User: The target is Hsc66 from Pseudomonadota.

Target sequence: MALLQISEPGLSAAPHQRRLAAGIDLGTTNSLVATVRSGQAETLPDRQGRYLLPSVVNYQPSGLSVGYDARQNAALDPVNTISSVKRMMGRSLVDIQTRYPHLPYQLQASENGLPMIQTAGGLLNPVRVSADILKALAARATEALAATSTAW

Starting minibinder: QRIIAILFGNLFFLFIFPENSPGGKILAKAALRLLEKAKSEEEAIKKAKEIQKKFEEETGEKVNLIIGNLQ

Expert: Every structure here, and every gain, loss or tie, is computed rather than measured.

User: Tell me plainly whether A28K is predicted to help or harm binding.

Expert: It helps, and becomes the baseline. Neither alanine nor lysine makes steady target contact from this spot in the binder's first helix. The pose shifts and binder E19 gains a salt bridge to target K86, so the benefit may be indirect.

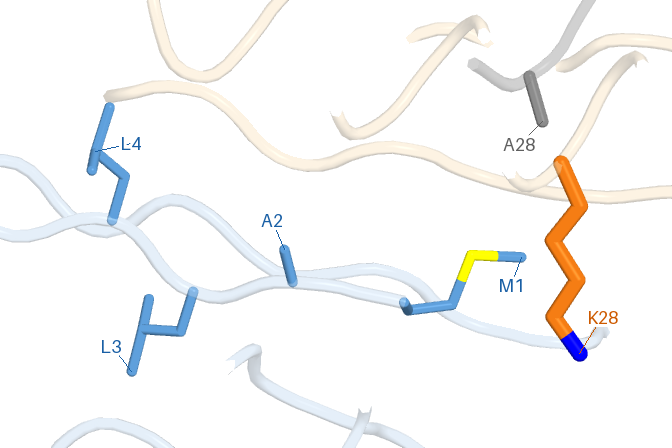
A28K near target M1, A2, L3 and L4, with the old side chain gray, the new one orange and target residues blue. Here and below, any dashes link polar atoms that lie close in one sampled model; the discussion ignores those that don't recur across predictions.

User: How does L7R alter the modelled interaction?

Expert: It greatly diminishes it, leaving no reliable pose. L7, on the binder's first strand, pairs its backbone with target A22 and nestles against I24, L134 and A138. That greasy patch probably cannot accommodate a charge.

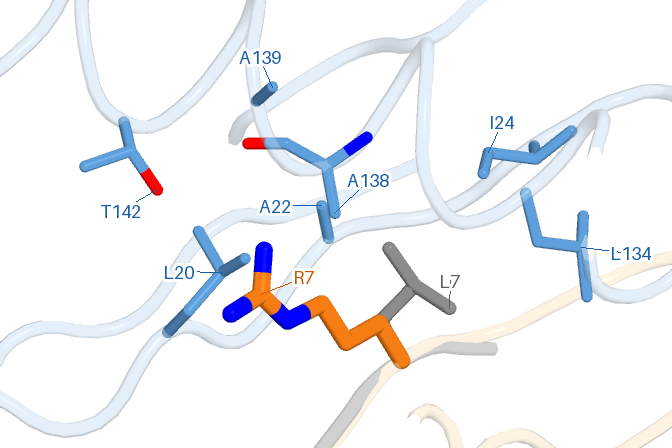
L7R laid onto the earlier pose, with target A22, I24, L134 and A138.

User: True or false: R2H/I3Y would favor binding over the baseline.

Expert: False; it is predicted to disfavor binding strongly, and no dependable complex emerges. In the baseline's first strand, R2 forms a salt bridge with target D25, while I3 lies against L26, K86 and M89. Either replacement could be responsible.

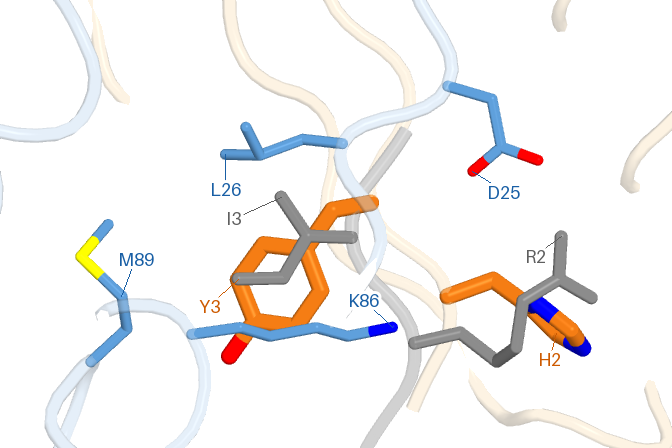
R2H/I3Y with target D25, L26, K86 and M89.

User: Does I3F alone help or harm predicted binding?

Expert: Neither, really, so the baseline stays. Phenylalanine keeps isoleucine's backbone hydrogen bond to target L26 and its contacts with L26, K86 and M89. The ring seems to fit, though the pose shifts, costing the E19 salt bridge and some packing by binder A5 and L7.

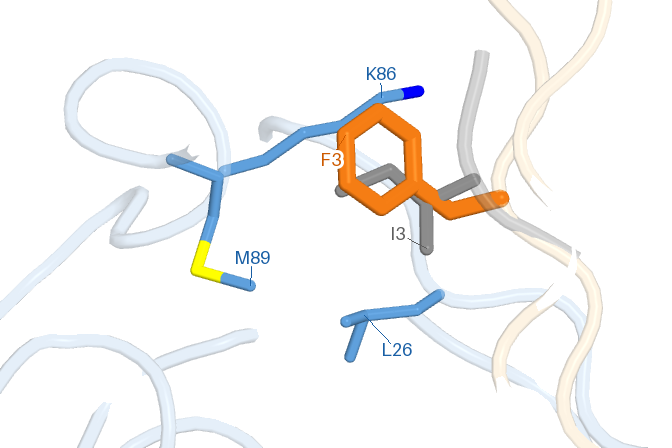
I3F with target L26, K86 and M89.

User: State how I3A/L32A changes the computed interaction.

Expert: It is diminished. A3 keeps the backbone bond but no longer reaches target M89. In the first helix, L32 rested against target M1, whereas A32 only grazes L3. The E19 salt bridge also goes. Lost nonpolar bulk may outweigh new contacts from binder L14 and I66, but the two replacements cannot be separated.

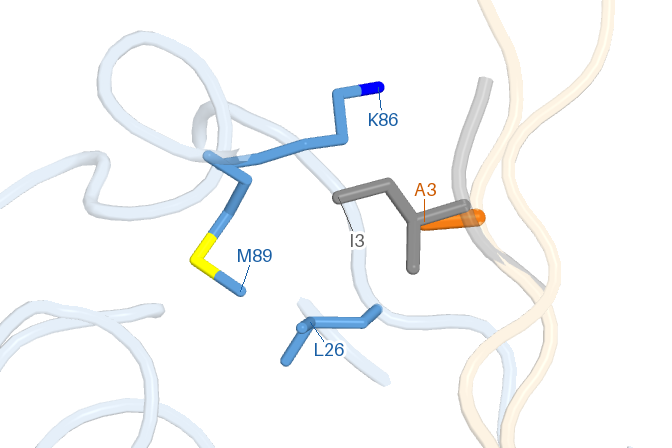
I3A with target L26, K86 and M89.

User: True or false: A5Q/L32V is expected to favor binding.

Expert: False; it fares far worse, with no trustworthy pose. Binder A5 pairs its backbone with target I24 and tucks its methyl against I24 and L134. A longer, polar glutamine may not fit there, although changing L32, which touched target M1, could also contribute.

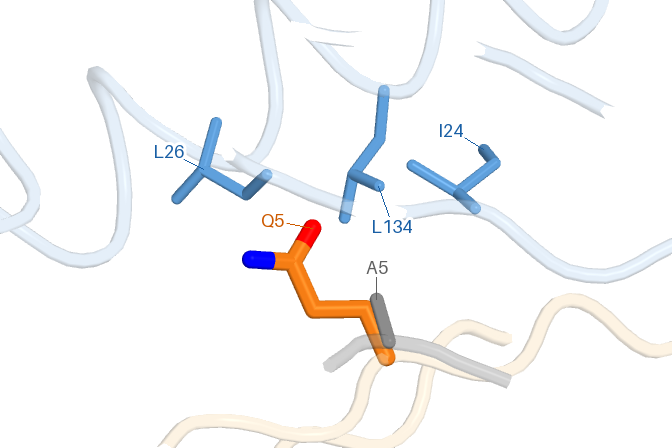
A5Q with target I24, L26 and L134.

User: Plainly, does F8R/F12Y help or harm in the predictions?

Expert: It helps, and both replacements carry forward. On the first strand, R8 lies against target R19 as F8 did, despite the like charges. On the second, Y12 keeps the contacts with target A131 and L134 but loses V127. Binder L7 trades L134 for L20, L70 reaches A138 but loses its hydrogen bond to R128, and E19 switches from K86 to R91. Neither replacement can take the credit alone.

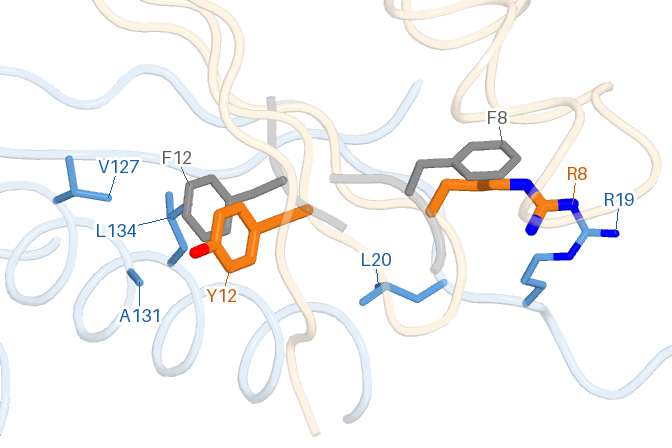
F8R/F12Y with target R19, L20, V127, A131 and L134.

User: What does L7Y/K29Q do to the modelled interaction?

Expert: It diminishes it sharply, and the binder finds no convincing placement. L7 filled the space between target L20, A22, I24 and A138, where tyrosine may be too bulky. K29, in the first helix, hydrogen-bonded to the backbone of target G39, so its replacement may matter too.

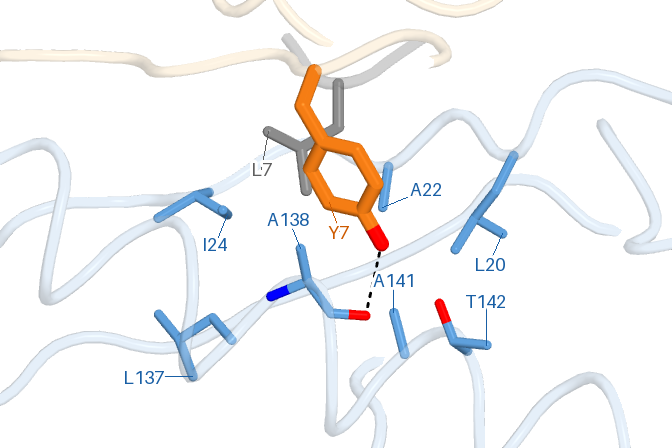
L7Y with target L20, A22, I24 and A138.

User: True or false: L7A/Y12H would improve predicted binding.

Expert: False; it is far worse, again without a reliable pose. Alanine would leave L7's pocket underfilled, and histidine offers target A131 and L134 a smaller, more polar ring than Y12. Either could undermine the nonpolar interface.

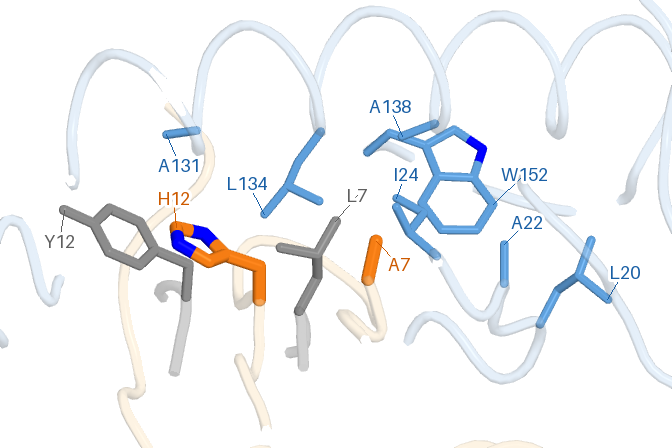
L7A/Y12H with target L20, A22, I24, A131, L134 and A138.

User: Is K29N expected to help or harm?

Expert: Neither, really, and K29 stays. Asparagine gives up the hydrogen bond to target G39 and just brushes V36 and A41. That bond appears dispensable, which points toward L7Y as the trouble in the earlier pair.

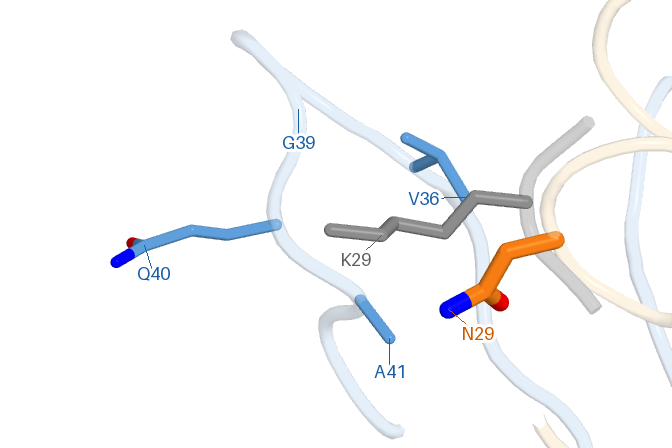
K29N with target V36, G39 and A41.

User: State how I4V alters the computed interaction.

Expert: It leaves it essentially unaltered, and the baseline stands. Both side chains only skim target I24 and D25 from the first strand, so the missing methyl probably contributed little.

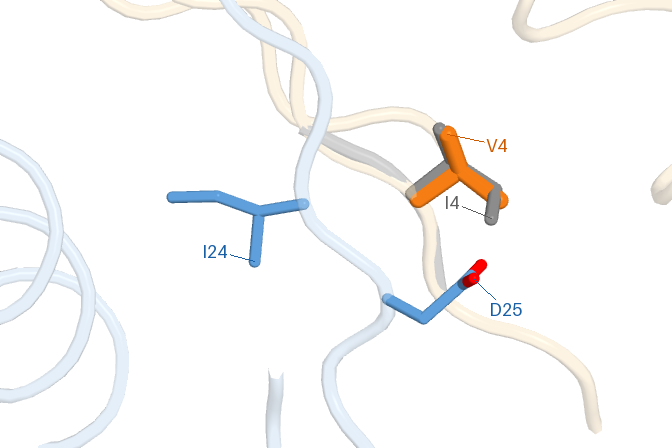
I4V with target I24 and D25.

User: True or false: L7S/L32W would favor binding in the model.

Expert: False; it strongly disfavors it, and no credible pose remains. Serine puts a small polar group in L7's hydrophobic pocket, while tryptophan may crowd target A21 and A22, where L32 now rests. Their shares of the loss are unknown.

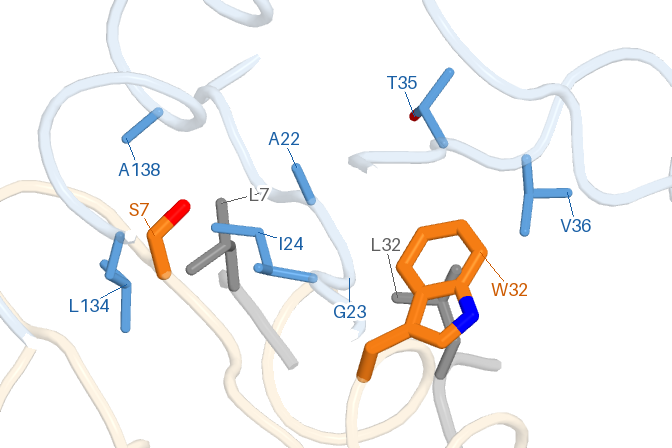
L7S/L32W with target A22, G23, I24, L134 and A138.

User: Tell me whether R8K helps or harms predicted binding.

Expert: It harms it greatly, although the charge is unchanged. R8 lay against target R19, but K8 only grazes L20. The pose shifts, and the binder loses the E19 salt bridge to R91, L32's contact with A21 and E36's backbone hydrogen bond to R19. Arginine's flat end, like the original phenylalanine ring, may stack on R19 in a way lysine cannot.

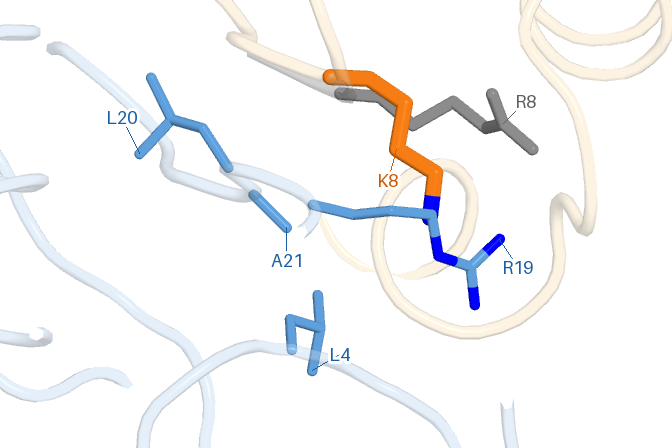
R8K with target L4, R19, L20 and A21.

User: How does R8A/K29R affect the modelled interaction?

Expert: It is diminished. A8 leaves target R19 and merely brushes M1, A2 and L3, while R29 loses the bond to G39 and makes no lasting contact. The links from binder E19 to R91 and E36 to R19 vanish again. Since K29N was tolerated, position 8 is the likelier cause, though the contacts do not explain why this pair suffers less than R8K.

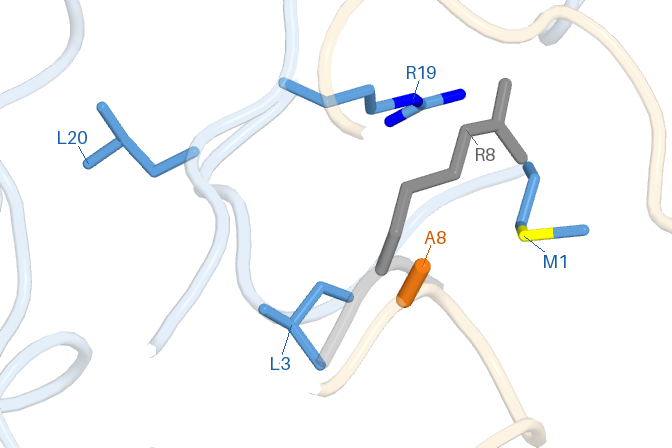
R8A with target M1, L3, R19 and L20.

User: True or false: R2K/V63L is predicted to favor binding.

Expert: True, and it becomes the baseline. K2 gives up the salt bridge to target D25 and only lightly touches K86. Loop position 63 makes no steady target contact before or after. Binder L14 gains contact with target L134, while E19 loses R91. These changes do not clearly explain the gain or show which replacement provides it.

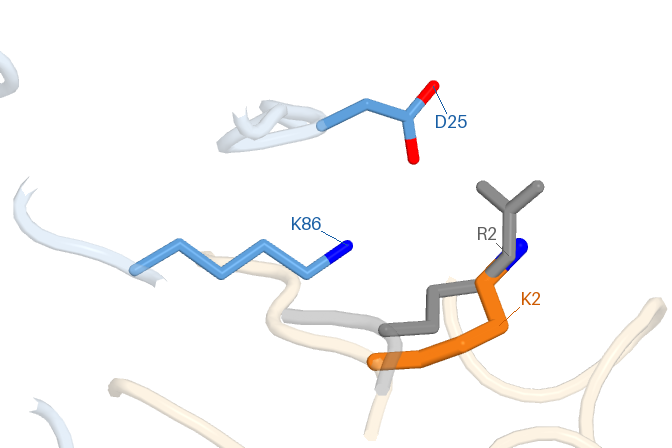
R2K with target D25 and K86.

User: Does Q1M help or harm computed binding?

Expert: It harms it greatly, so Q1 stays. At the binder's N-terminus, both residues keep a backbone hydrogen bond to target K86. Glutamine also hydrogen-bonds to the backbone of M89, whereas methionine only leans against that residue. The polar bond appears to matter more than the added packing.

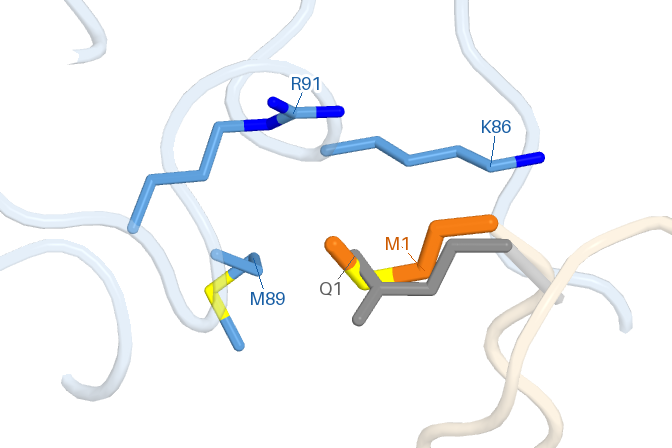
Q1M with target K86, M89 and R91.

User: Which design is best overall, and what does this target want?

Expert: The best carries R2K/F8R/F12Y/A28K/V63L. It has a confidently modelled interface and is predicted to bind far better than the starting design.

Final sequence: QKIIAILRGNLYFLFIFPENSPGGKILKKAALRLLEKAKSEEEAIKKAKEIQKKFEEETGEKLNLIIGNLQ

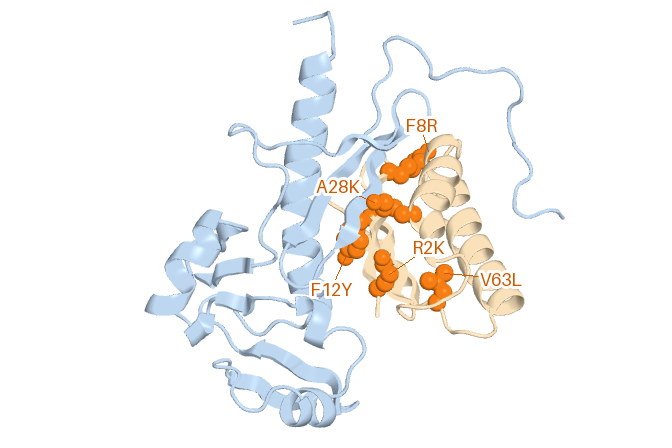
The final complex, with the target pale blue, the binder pale orange and side chains that differ from the start as orange spheres.

The predictions favor a binder strand that pairs with the target's backbone, joining I3, A5, L7 and G9 to target L26, I24, A22 and L20. Along it, they favor isoleucine or phenylalanine at 3, probably a small residue at 5, and leucine at 7, where every step with a replacement fares far worse. At its ends, they favor a hydrogen-bonding glutamine at 1 and arginine at 8, against target R19.

Around that strand, binder Y12, L14, I66 and L70 cover the target helix from V127 to A138 with largely nonpolar side chains. From the binder's helix, L32 rests on target A21 and A22, E36 bonds to R19 through a backbone hydrogen bond, and K28 now forms a salt bridge with D25. Positions 4 and 29 each tolerate a smaller residue.

The predictions argue against charge at 7, lysine at 8 and methionine at 1. From paired replacements only, they also caution against resizing 7 or 32, enlarging 5 and shrinking 3 or 8.